The target is the Rap1a immunity protein domain-containing protein from Lysobacter.

Target sequence: MKHRTAFLLLSVLLAGAAQAYEPTDAELDDWMNYMRSVGIPSTVKICGPLMNNEAGFTVAAEAWSVANQASVERGHALAQANPPKGKPLEEYTAALVQDFEAKLAAKPADEQARICTSYLKLLEQRTKPQ

Starting nanobody, numbered sequentially along the chain: EVQVVESGGGLVQPGGSLRLSCAASGFSSDSSIYNIGWYRQAPGNQHERVAIIDDNGNTKYPDSVKGRFTISRDNAKNTGYLQMNSLKSEDTAVYYCATAINGMGIFFERYWGQGTQVTVSS

In silico complex, binder last:
């Protein structure tokens, strides 16, 4: 059972009723993986140096991306077809990235370290195909 | 660390009402709940989503429960609610809450509770 039938429903929703779209659970999971893929470069850029572990973050991010490539591609297509909050997808994701970077930068160093450790763990836990 | 806990299940007669609660905890104050969904599973069946509410308050229901079930959320308490009215025997199931939590902007994770039994006994 592929989510391709949901793309047909999604196309109808884009024609004027985006609020009526109701994703399946698998589609939500794919969408979330796409959003993670958008945030991973900032995570590596900020957390790698902050934790003195650039190599560890780079390896984990690459492994995650390989393991989740198909899910990310499906999630990207869903997000393009149903732009969040009716905004162009790139504007929505750029705002999320800016918010993430600003909030992390505003944290005390010990909290930054805890957050970065948690994100490395999540990347490592999510390297297995779903 | 993140926990999602359902409560409010039980035994009720047809036509009765129950209110389920879904409390999420253990995430940082910079994280937020994007979506809360209620799901049910009867023995031998697949999960059916019976309600979802997004971070703007928009709700969706399948026809099987529309008009009888109402989802709501209290963001200050990180809690979602499912008001179930006019209950029928076919509503008997284990009810699960799932939360999609936006960890500091972009790391979305979905967390499931362990379920609460709802039994509509004729």

All structures and outcomes here are computational predictions, and none has been confirmed by experiment.

Problem 1. What does E109W, in the binder's CDR3, do?

Solution. It is predicted to be neutral, so E109 stays. Salt bridges to target R36 and R126 give way to tryptophan packing against R36 and L122, apparently an even trade.

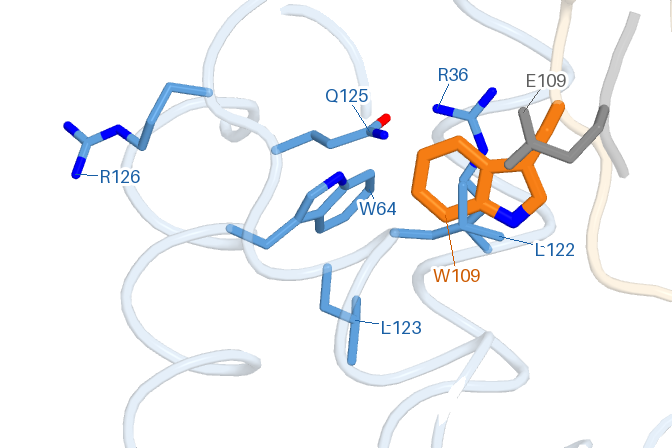
E109W, with the old side chain gray, the new one orange and target residues, including R36, L122 and R126, blue. Each close-up shows one of several predicted models, with close polar atoms joined by dashes; only those that persist from model to model count as bonds in the text.

Problem 2. How does K60F, in CDR2, fare?

Solution. Predicted affinity increases greatly, and this mutant becomes the running best. Lysine only grazes target Y21 and E22, whereas phenylalanine lies against A20, Y21 and E22. A flat ring probably covers this loop better than a flexible, charged chain.

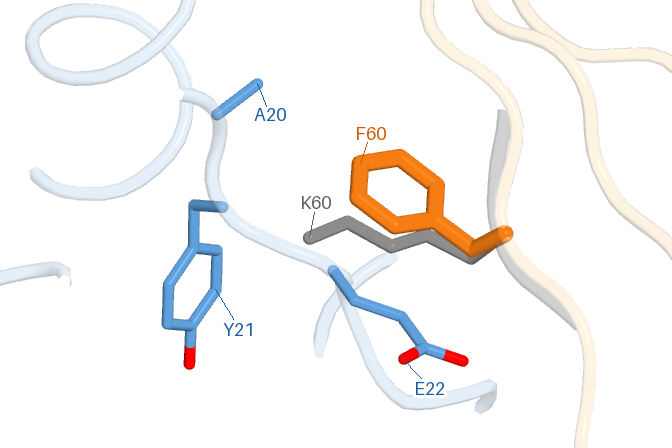
K60F beside target A20, Y21 and E22.

Problem 3. With K60F in place, what follows from N56D in CDR2?

Solution. The ranking hardly moves, and N56 is retained. Aspartate forms a salt bridge with target K85 but gives up asparagine's hydrogen bonds to the backbone of that loop, which may cancel the gain.

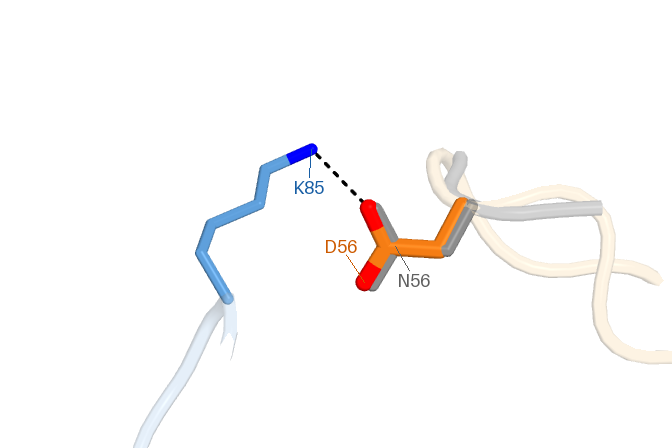
N56D beside target K85.

Problem 4. Does D30S, in CDR1, matter?

Solution. Predicted affinity is essentially unchanged, so D30 remains. Aspartate rests against target K103 and pairs with its charge, while serine finds no lasting partner. That salt bridge seems dispensable.

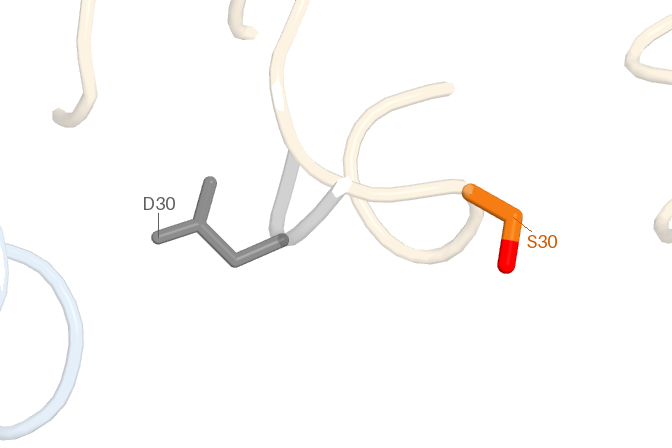
D30S, with no target residue near enough to draw.

Problem 5. What is the effect of A100Y in CDR3?

Solution. The mutant ranks level with the running best and is set aside. Alanine scarcely reaches target M32, and tyrosine contacts both L28 and M32. However, binder F108 loses its own contact with M32, perhaps offsetting the added packing.

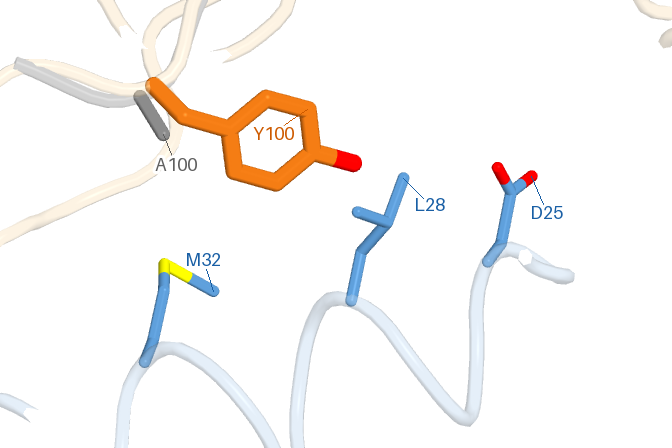
A100Y near target D25, L28 and M32.

Problem 6. How does M104E, also in CDR3, compare?

Solution. This replacement is predicted to be neutral and is not kept. Nonpolar contact with target I115 is exchanged for a salt bridge to R114, and the backbone hydrogen bond to Y119 survives. The site appears to accept either chemistry.

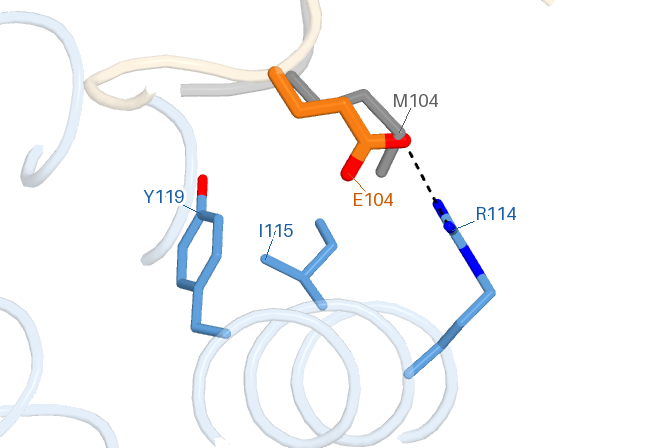
M104E near target R114, I115 and Y119.

Problem 7. What happens with N35S in CDR1?

Solution. It performs about as well as the running best in silico, and N35 stays. Asparagine merely brushes target P23 and L28, and serine brushes L28, so probably neither contributes much.

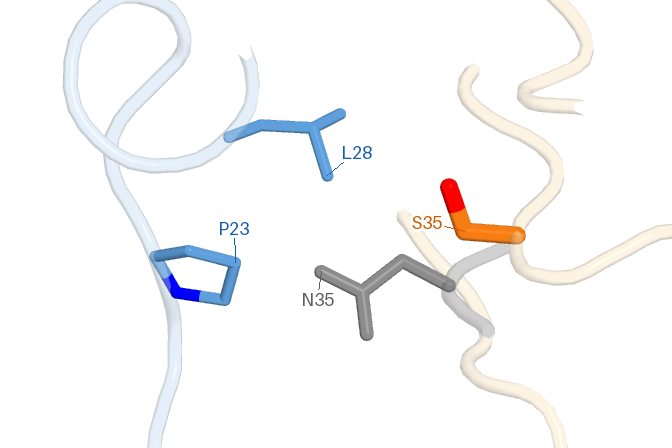
N35S near target P23 and L28.

Problem 8. And Y34D, at the neighbouring position?

Solution. The mutant is predicted to bind more weakly, so Y34 is kept. Tyrosine sits against target W31, which aspartate hardly reaches. A short, charged side chain is likely a poor partner for that broad aromatic surface.

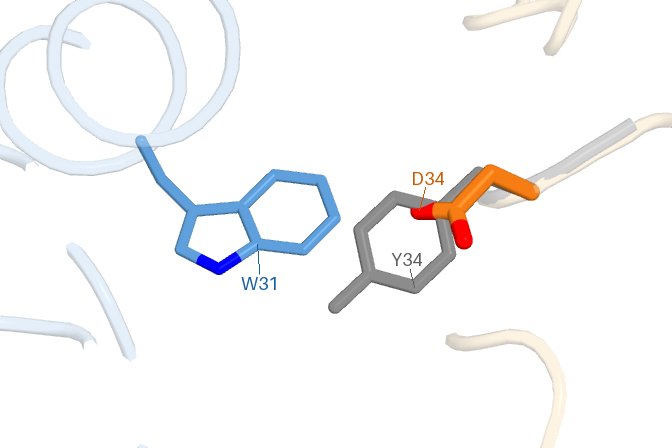
Y34D beside target W31.

Problem 9. Where does I52N, in CDR2, rank?

Solution. It ranks far worse and is dropped. Isoleucine makes only glancing contact with target L28 and asparagine makes no steady contact, too small a difference to explain the result. Isoleucine may instead support the shape of the binder's own surface.

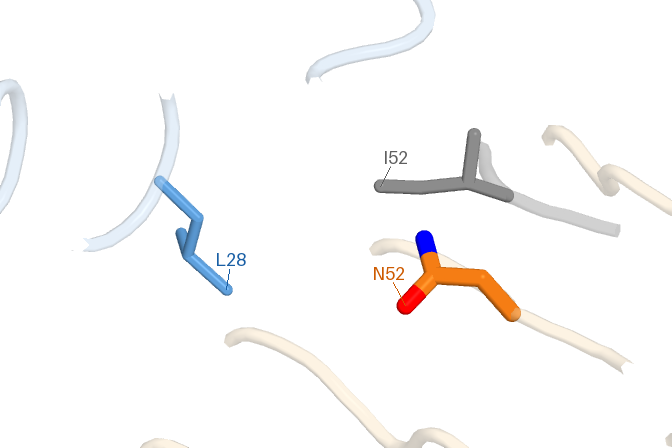
I52N near target L28.

Problem 10. What does E109F do in CDR3?

Solution. Predicted affinity decreases, and E109 again stays. The salt bridges to target R36 and R126 vanish, phenylalanine packs against L122 alone, and the binder shifts on the target. Charge loss is an incomplete explanation, since E109W is neutral, albeit without K60F. Tryptophan's additional contact with R36 may provide compensation that phenylalanine lacks.

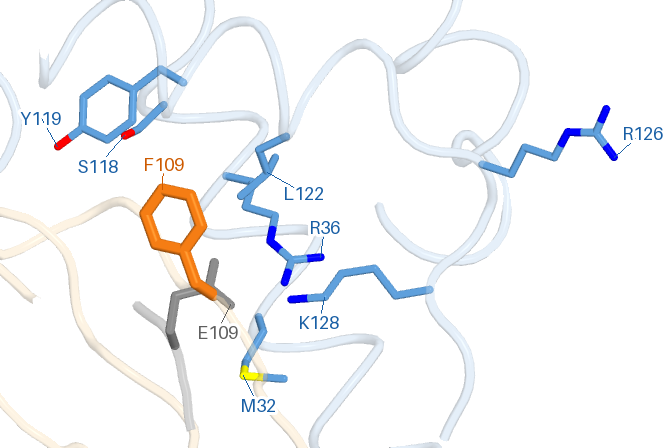
E109F among target residues including R36, L122 and R126.

Problem 11. How does the design respond to N102D in CDR3?

Solution. It underperforms in silico, so N102 remains. A faint contact with target L96 disappears, which hardly accounts for the outcome. Placing an unpaired charge near a nonpolar patch is one possible cost.

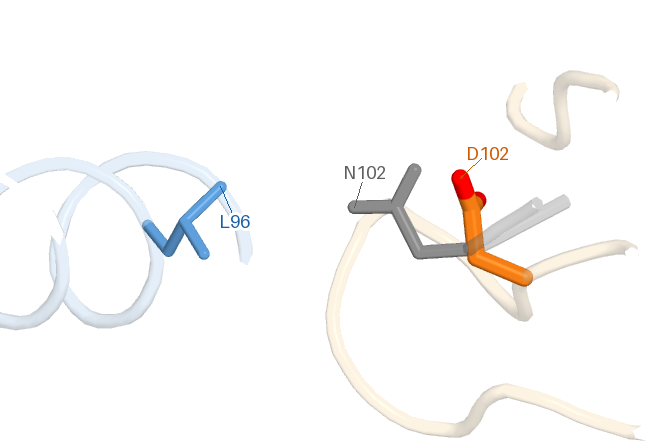
N102D near target L96.

Problem 12. What comes of F108L in CDR3?

Solution. It is predicted to be strongly deleterious and is discarded. Phenylalanine spans target W31, M32, M35 and L96, with a backbone hydrogen bond to R36. Leucine keeps only the two methionines, suggesting that this site needs the ring's size and shape as well as its hydrophobicity.

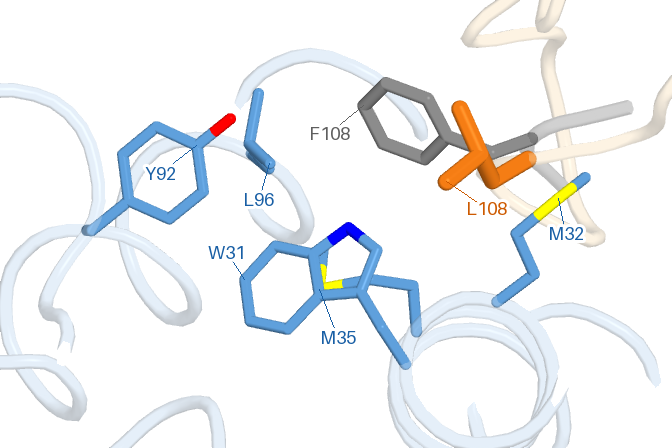
F108L among target W31, M32, M35, Y92 and L96.

Problem 13. How does A100I, in CDR3, fare?

Solution. The mutant is predicted to bind more tightly, making K60F/A100I the running best. Isoleucine packs against target L28 and M32, where alanine only skims M32. Tyrosine reaches the same pair without benefit, so these contacts alone do not explain the gain. The smaller, branched side chain may fit with less crowding.

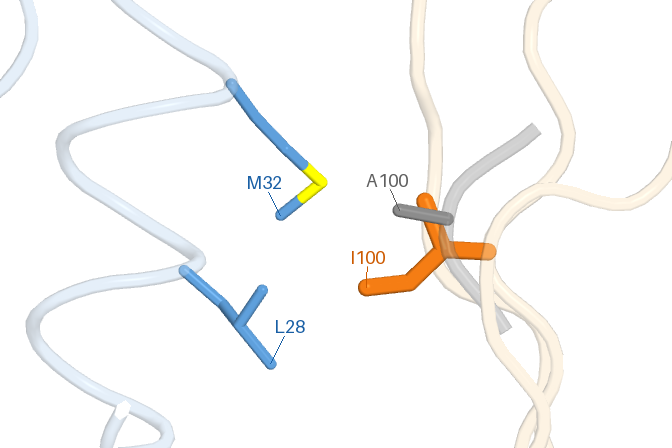
A100I beside target L28 and M32.

Problem 14. What happens when F107D, in CDR3, is added to K60F/A100I?

Solution. It ranks better and becomes the running best. Phenylalanine contacts target R36, G39, F100 and Y119, while aspartate keeps only Y119 and adds a hydrogen bond to it. Nearby, the backbone of binder G105 gains a hydrogen bond to Y119, and binder I106 leaves target L96 and F100 for R36 and I40. The benefit may come from this rearrangement of the loop as much as from aspartate's own bond.

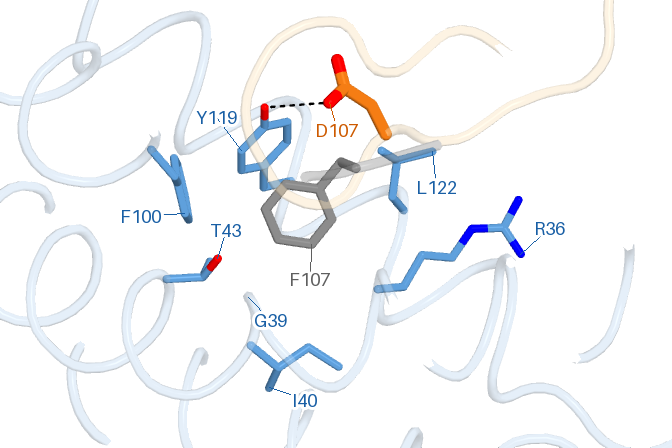
F107D among target residues including R36, G39, F100 and Y119.

Problem 15. With F107D carried forward, what does the adjacent I106S do?

Solution. Predicted affinity decreases, so I106 is retained. Isoleucine lies against target R36, G39, I40, Y119 and L123, whereas serine contacts L96 and hydrogen bonds to the M35 backbone. Binder D107 also trades its hydrogen bond with target Y119 for a salt bridge to R126. The new polar contacts apparently cannot make up for the lost packing.

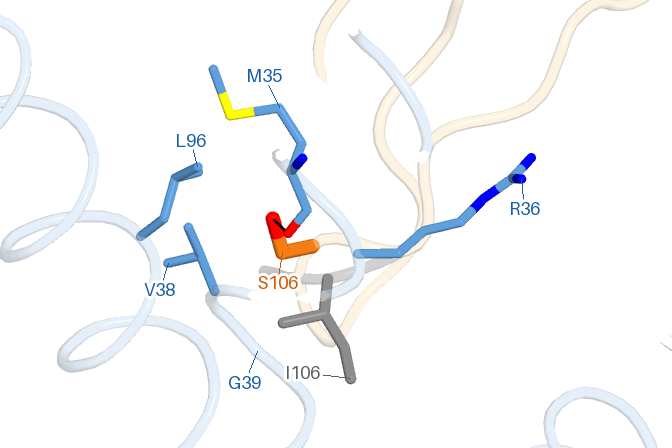
I106S near target residues including M35, R36, G39 and L96.

The best design overall is K60F/A100I/F107D, which ranks far better than the start and has a confidently predicted interface.

Its sequence: EVQVVESGGGLVQPGGSLRLSCAASGFSSDSSIYNIGWYRQAPGNQHERVAIIDDNGNTFYPDSVKGRFTISRDNAKNTGYLQMNSLKSEDTAVYYCATIINGMGIDFERYWGQGTQVTVSS

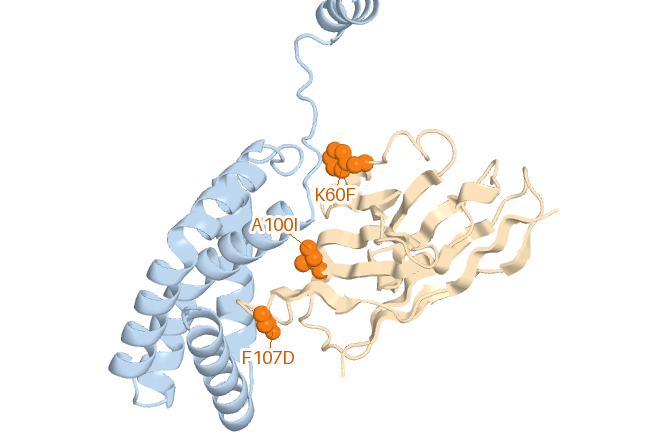
The whole final complex, with the target pale blue, the binder pale orange and the K60F/A100I/F107D side chains as orange spheres.

Against this target, the predictions favor well-fitted nonpolar side chains at a few binder positions. An aromatic ring at 60, covering the target's A20 to P23 loop, gives the largest gain. The target's helical face at L28, W31, M32 and M35 is best met by binder Y34, F108 and a medium-sized branched residue at 100. Binder I106 supplies packing around target G39 and I40, while D107 and the G105 backbone hydrogen bond to target Y119. Glutamate at 109 suits target R36 and R126, though tryptophan is tolerated in the starting design.

The predictions argue against leucine at 108, phenylalanine at 109, aspartate at 34 or 102, and small polar residues in place of I52 or I106, even though positions 52 and 102 make little direct contact. They show no clear gain from adding or removing salt bridges at binder positions 30, 56 and 104.